# A minibinder against a Rubisco small subunit

The starting design is a 94-residue minibinder that lays its first and third helices against ribulose bisphosphate carboxylase small subunit 1 from Hydrogenovibrio marinus. All structures and binding outcomes here are computed predictions, not laboratory measurements.

Target sequence: MSQELDYPSSLSAPTSRKAETFSYLPKMTTDQIKAQVEYIISKGWNPAIEHSEPENAFSYYWYMWKLPMFGDTDANVVLAEVDACIKANPNNHVRLIGYDNYAQSQGANMLVKRGDM

Starting design: SPNFGADNPKSEEEAEETLQDIVAYSEKVLRELFRALRQGDKDAIRHWIHNLEVIIEELEKLLKSKYLKPKSRKIVRLIIRFLRYFIRQARRAL

In silico complex, binder last:
């Protein structure tokens, strides 16, 4: 396992072994987030957005922002939902999940917004 | 749990409204289940898992309707698969 911190997801069991670290990630630009969304869509995964208060970020479970986006491959729609989640939860961590519905696992899990304490 | 009438939509519009109502309720149930999981409240976890099982039954009824559009039918099958996966993961907390 890399030196990344594991942030458990409500969609994975038991935890993501490749979870992103919060301590060492630079703030992502909109273009970097879009590239991650495009990667998820290119894999045929369903984008999902999760958020959590920073003080509870080591919980296995984060709140899901709506359901995963099934059948939606438009990256701009996913970006709009990421932005909506950030605006509705301005102090929370926000992460982007690529849900692999076929394998029934998380193919991707990455922090896109670091929350404030 | 709500009864969505998913076995008896009378039009494509009614089937789509039923699907949207079930989706909205699923989002509420998932929020409550996540709260219960964080708290380790096993009775609440069982309660909200049961509600997800009811949601799956309503979606399966909707799949039998001739009024559900092909794109929505594909989405419903994906939702069911996701909810079953999530229920399986949530049961590990029991």
């Amino acid at each position: 396992m890399s030196q990344e911190l594991d942030y458990p997801s409500s969609l994975s069991a038991p935890t993501s072994r490749k979870a992103e670290t919060f301590s060492y990630l630079p703030k992502m630009t909109t273009d970097q987030i879009k590239a991650q969304v495009e990667y998820i869509i290119s894999k045929g995964w369903n984008p999902a957005i999760e958020h959590s208060e920073p003080e509870n970020a080591f919980s296995y479970y984060w709140y899901m922002w709506k359901l995963p986006m099934f059948g939606d491959t438009d990256a701009n729609v996913v970006l709009a939902e990421v932005d909506a989640c950030i605006k509705a939860n301005p102090n929370n961590h926000v992460r982007l999940i690529g849900y692999d519905n076929y394998a029934q696992s998380q193919g991707a899990n990455m922090l896109v917004k670091r929350g404030d304490m | 749990s709500p009864n969505f009438g998913a076995d008896n939509p009378k039009s494509e519009e009614e089937a789509e409204e039923t699907l949207q109502d079930i989706v909205a309720y699923s989002e509420k149930v998932l929020r409550e289940l996540f709260r219960a999981l964080r708290q380790g409240d096993k009775d609440a976890i069982r309660h909200w898992i049961h509600n997800l099982e009811v949601i799956i039954e309503e979606l399966e009824k909707l799949l039998k309707s001739k009024y559900l559009k092909p794109k929505s039918r594909k989405i419903v099958r994906l939702i069911i698969r996701f909810l079953r996966y999530f229920i399986r993961q949530a049961r590990r907390a029991l």

On the binder's first helix, Val23, Ser26 and Glu27 meet target Leu67, Phe34 rests on target Trp62, Tyr63 and Met64, and Arg38 forms a salt bridge with target Glu53. On the third, Leu78, Ile79 and Phe82 gather around target Phe70, while Arg81, Tyr85 and Arg88 reach target Gln104.

## The two contact helices

Are Leu78→Ile and Arg88→Ser expected to increase affinity? No, a decrease is expected. Ile78 keeps target Phe70 but loses the packing and backbone hydrogen bond with target Asn101. The short Ser88 drops arginine's bond to target Gln104. Either loss could matter, and the starting design stays.

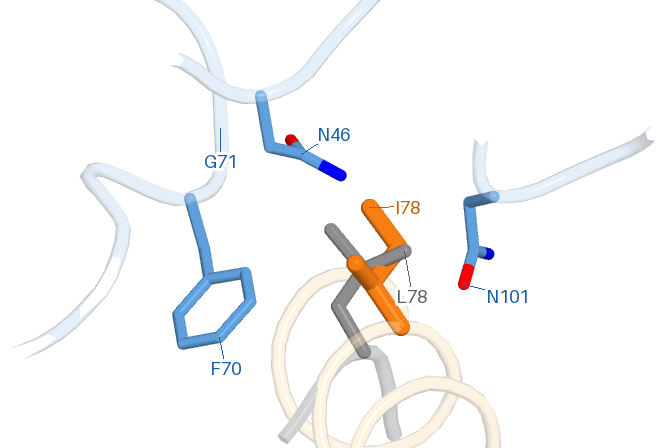
Leu78→Ile near target Phe70 and Asn101, with the old side chain gray, the new one orange and target residues blue. Throughout, dashed lines are the polar contacts of just the one model drawn; the discussion ignores those that don't recur across predictions.

How do Arg38→His, Asn51→Glu and Gln89→Lys affect recognition of the target? Predicted recognition improves, and all three carry forward. His38 trades arginine's contacts, including the salt bridge, for a hydrogen bond to target Asn56. Lys89 newly engages target Tyr60 and Tyr61, whose rings may suit its long chain, while Glu51 makes no lasting contact. No single mutation can take the credit.

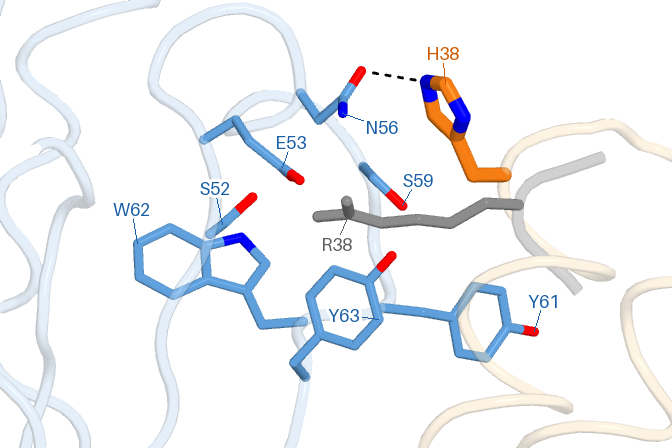
Arg38→His near target Glu53, Asn56 and Tyr61.

## Along the third helix

Do Leu78→Tyr and Tyr85→Ser affect binding? In the model, they don't appear to. Tyr78 still lies against target Phe70 and Asn101. Ser85 gives up the ring's contact with target Tyr99 but hydrogen-bonds to target Gln104, perhaps in compensation. Neither is kept.

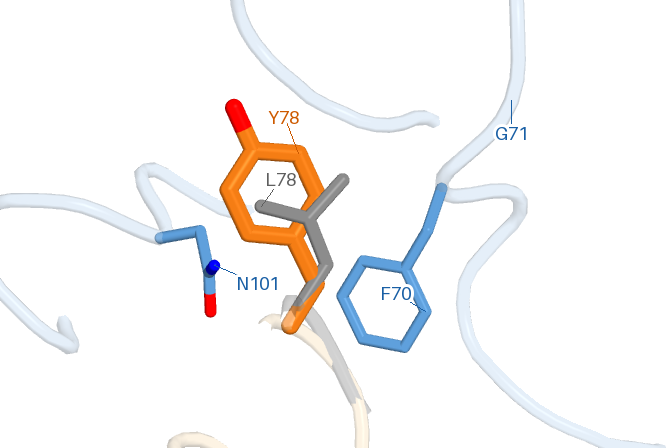
Leu78→Tyr near target Phe70, Gly71 and Asn101.

Is a candidate with Ile79→Leu and Lys89→Met likely to gain or lose affinity? Neither: predicted affinity holds, and the pair is set aside. Leu79 touches target Phe70 as isoleucine does. Met89 retains target Tyr60 and the backbone hydrogen bond to target Tyr61, suggesting that a positive charge is dispensable here.

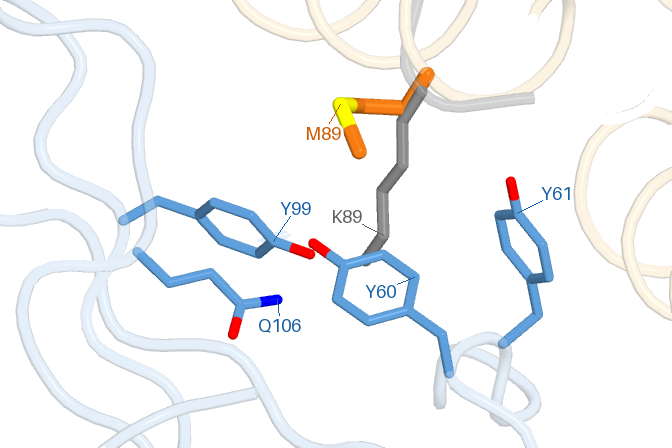
Lys89→Met near target Tyr60 and Tyr61.

Would Ser26→Ala and Leu78→Lys improve affinity? Yes, predicted affinity rises slightly, making this the best design so far. Ala26 lets go of target Leu67. Lys78 keeps target Phe70 and the backbone bond to target Asn101, though it no longer packs against the latter. The contacts don't explain the gain.

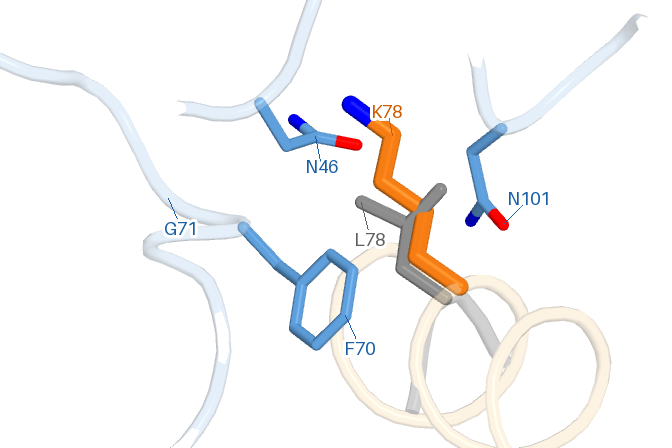
Leu78→Lys near target Phe70 and Asn101.

Do Gly5→Asp and Lys78→Leu raise binding? No, they lower predicted binding slightly and are dropped. Leucine restores packing against target Asn101, and Asp5 sits in a binder loop without a lasting target contact. The result hints at a preference for lysine, but Asp5 could equally be responsible.

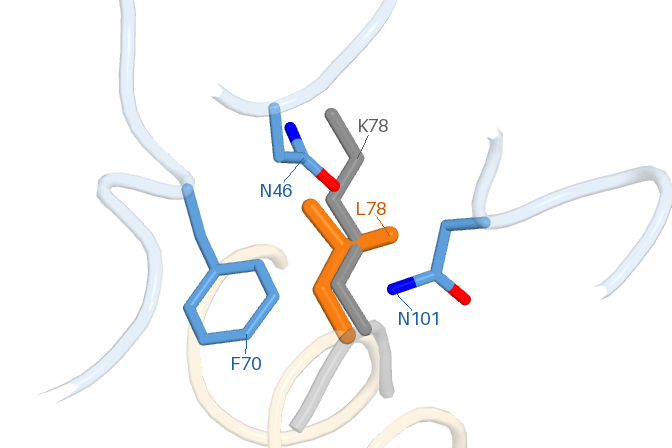
Lys78→Leu near target Asn46, Phe70 and Asn101.

Should we expect more affinity from Arg81→Asn and Ala93→Phe? No change is expected, so neither stays. The shorter Asn81 hydrogen-bonds to target Asn101 but loses target Tyr102. Phe93 settles against target Tyr61, which alanine only grazes, so a loss and a gain may cancel.

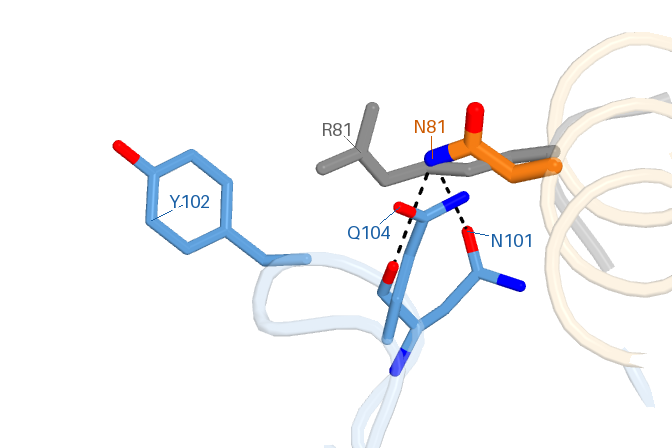
Arg81→Asn near target Asn101, Tyr102 and Gln104.

What do Arg81→Lys, Phe82→Ile and Lys89→Leu do to recognition? Modelled recognition looks essentially the same, and none is kept. Lys81 loses target Tyr102, Ile82 loses target Met64, and Leu89 loses target Tyr60. Ile82 still covers target Pro68, Phe70 and Tyr99, so a smaller hydrophobic group may suffice there.

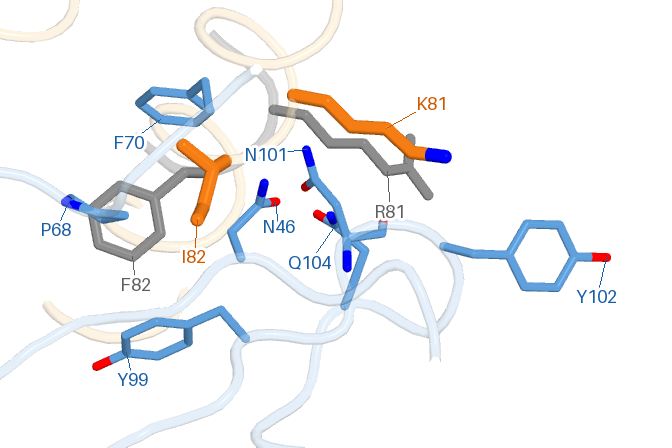
Phe82→Ile and Arg81→Lys near target Pro68, Phe70, Tyr99 and Asn101.

## The first helix and the target's aromatic loop

Do Val23→Tyr and Phe34→Trp alter binding? They seem to: predicted binding weakens slightly, and both are discarded. Tyr23 adds a contact with target Phe70. Trp34 keeps target Tyr63 but exchanges target Tyr61 and Trp62 for Met64, and binder Arg88 loses its bond to target Gln104. The added bulk may shift how the helices sit.

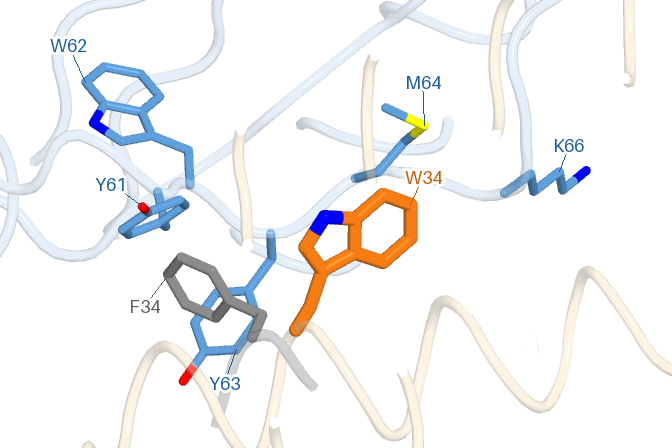
Phe34→Trp near target Trp62, Tyr63 and Met64.

Will Asp21→Asn, Phe34→Lys and Lys89→Gln gain or lose affinity? Probably neither, according to the prediction. Lys34 forms a salt bridge with target Glu50 and bonds to the backbone of target Trp62, possibly offsetting Gln89's loss of target Tyr60 and Tyr61. Binder position 21 stays out of contact. The best design so far stands.

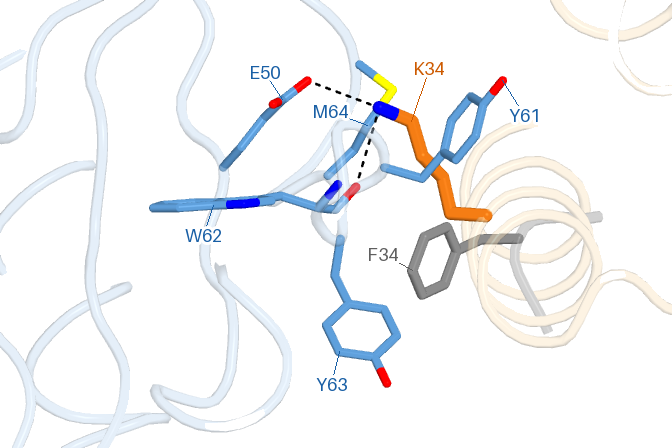
Phe34→Lys near target Glu50, Tyr61 and Trp62.

Could Phe34→Thr and Arg92→Lys improve affinity? Yes, predicted affinity improves greatly, and both carry forward. Thr34 keeps target Trp62 and Tyr63 while releasing target Tyr61, and binder Arg35 now reaches target Tyr63. Lys92, like the arginine it replaces, only brushes the target. A compact residue at 34 may seat the helix better against this crowded loop, though the two mutations are not tested separately.

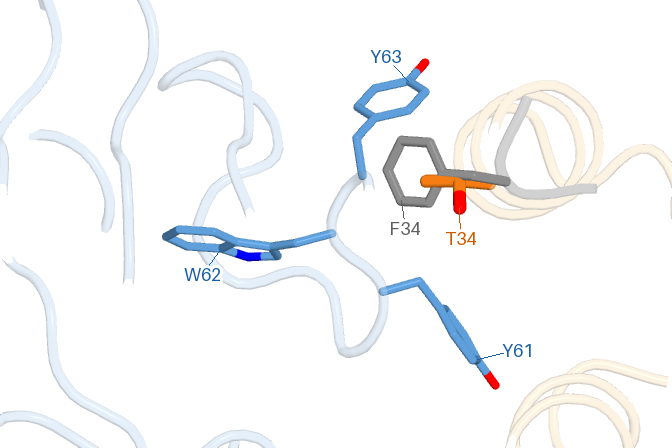
Phe34→Thr near target Tyr61, Trp62 and Tyr63.

## The polar edges of the interface

Are Arg35→Ile and His38→Tyr expected to strengthen binding? No change is expected, and neither is kept. Tyr38 adds a hydrogen bond to target Ser52 and packing against target Ser59 and Tyr61, while Ile35 nearly loses target Tyr63. These effects may balance.

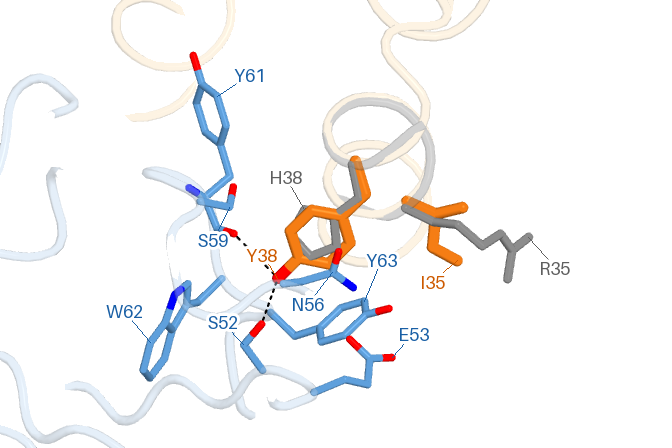
His38→Tyr and Arg35→Ile near target Ser52, Tyr61 and Tyr63.

How does recognition respond to Arg35→Lys and Lys89→Arg? It is predicted to stay much the same, so the pair is left behind. Both swaps preserve charge, and Lys35 still lies on target Tyr63. Arg89 bonds to the backbone of target Tyr60 but approaches target Arg95, where repulsion could offset any benefit.

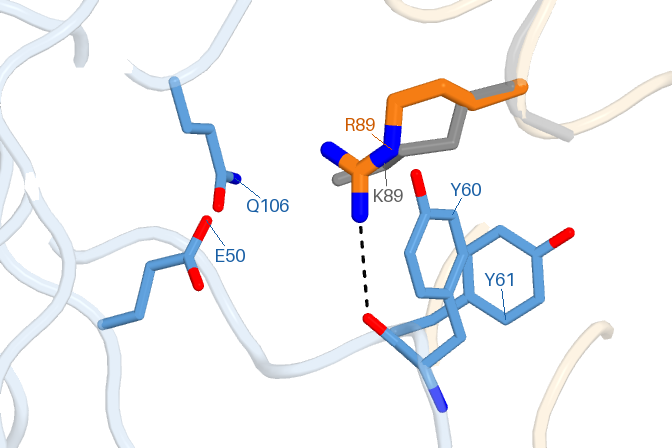
Lys89→Arg near target Tyr60 and Tyr61.

Do Arg81→Asp and Ala93→Leu make a difference? Computed binding doesn't appear to change, and neither is adopted. Asp81 loses arginine's hydrogen bonds to target Asn101, Tyr102 and Gln104. Leu93 keeps target Tyr61, which binder Thr34 and Phe86 now also touch. Either that packing compensates or those bonds contribute little.

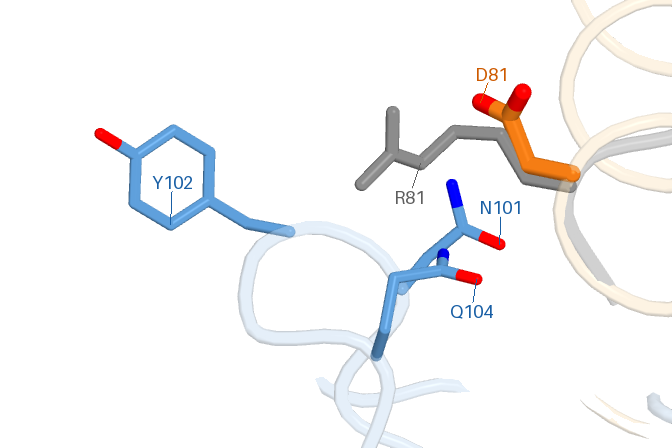
Arg81→Asp near target Asn101, Tyr102 and Gln104.

Is affinity likely to rise or fall with Arg35→Lys, His38→Gln and Lys78→Leu? It is predicted to hold, leaving the best design so far in place. Lys35 keeps target Tyr63, and Leu78 matches lysine's contacts, so any advantage of Lys78 looks small. Gln38 preserves the bond to the backbone of target Tyr61 and adds one to target Ser52.

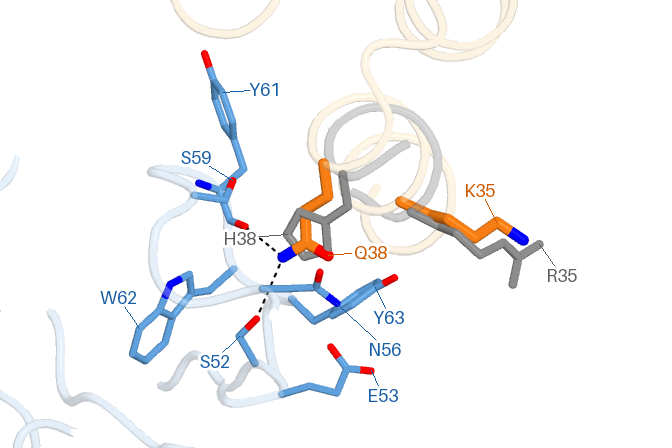
His38→Gln and Arg35→Lys near target Ser52, Asn56, Tyr61 and Tyr63.

Do His38→Arg and Arg73→Lys raise binding? No, predicted binding is flat, and neither is retained. Arg38 regains its salt bridge with target Glu53 and its bond to target Ser52, while binder position 73 remains out of contact. Binder Thr34, Arg35 and Lys89 each lose a contact with the aromatic loop, which may offset those gains.

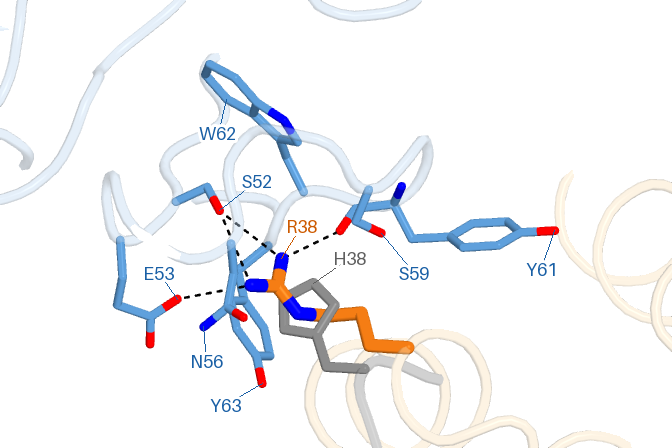
His38→Arg near target Ser52, Glu53 and Tyr61.

## The whole interface

The best candidate overall carries Ser26→Ala, Phe34→Thr, Arg38→His, Asn51→Glu, Leu78→Lys, Gln89→Lys and Arg92→Lys. It is predicted to bind far better than the start, with a confidently modelled interface.

Final design: SPNFGADNPKSEEEAEETLQDIVAYAEKVLRELTRALHQGDKDAIRHWIHELEVIIEELEKLLKSKYLKPKSRKIVRKIIRFLRYFIRKARKAL

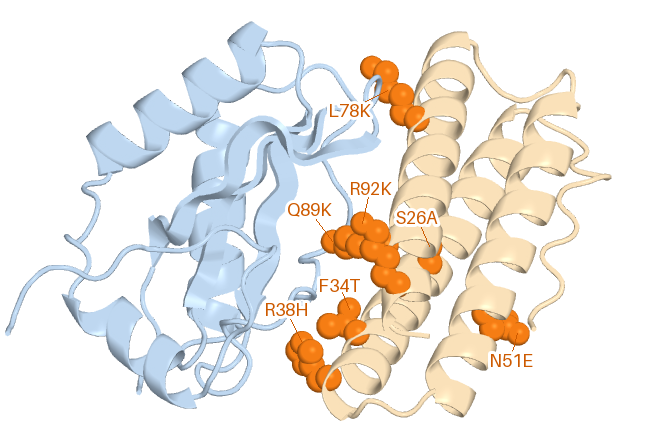
The final complex, with the target pale blue, the binder pale orange and side chains that differ from the start as orange spheres.

The predictions favor a binder that covers two largely nonpolar patches. Around target Leu67, Phe70 and Tyr99, hydrophobic and aromatic side chains at binder positions 23, 75, 79, 82 and 85 supply the packing. Position 78 appears to accept lysine, leucine or tyrosine, each touching both target Phe70 and Asn101.

At the aromatic loop from target Tyr60 to Tyr63, the favored binder has a compact threonine at 34, long side chains at 35 and 89, and a hydrogen-bonding residue at 38. Positions 38, 81 and 89 tolerate varied chemistry, and extra salt bridges or hydrogen bonds do not reliably improve predicted affinity.

The predictions disfavor isoleucine at 78 paired with serine at 88 and, more mildly, larger aromatics at both 23 and 34 or aspartate at 5 paired with leucine at 78. Since every candidate combines mutations, these preferences are firmer for the combinations than for any one residue.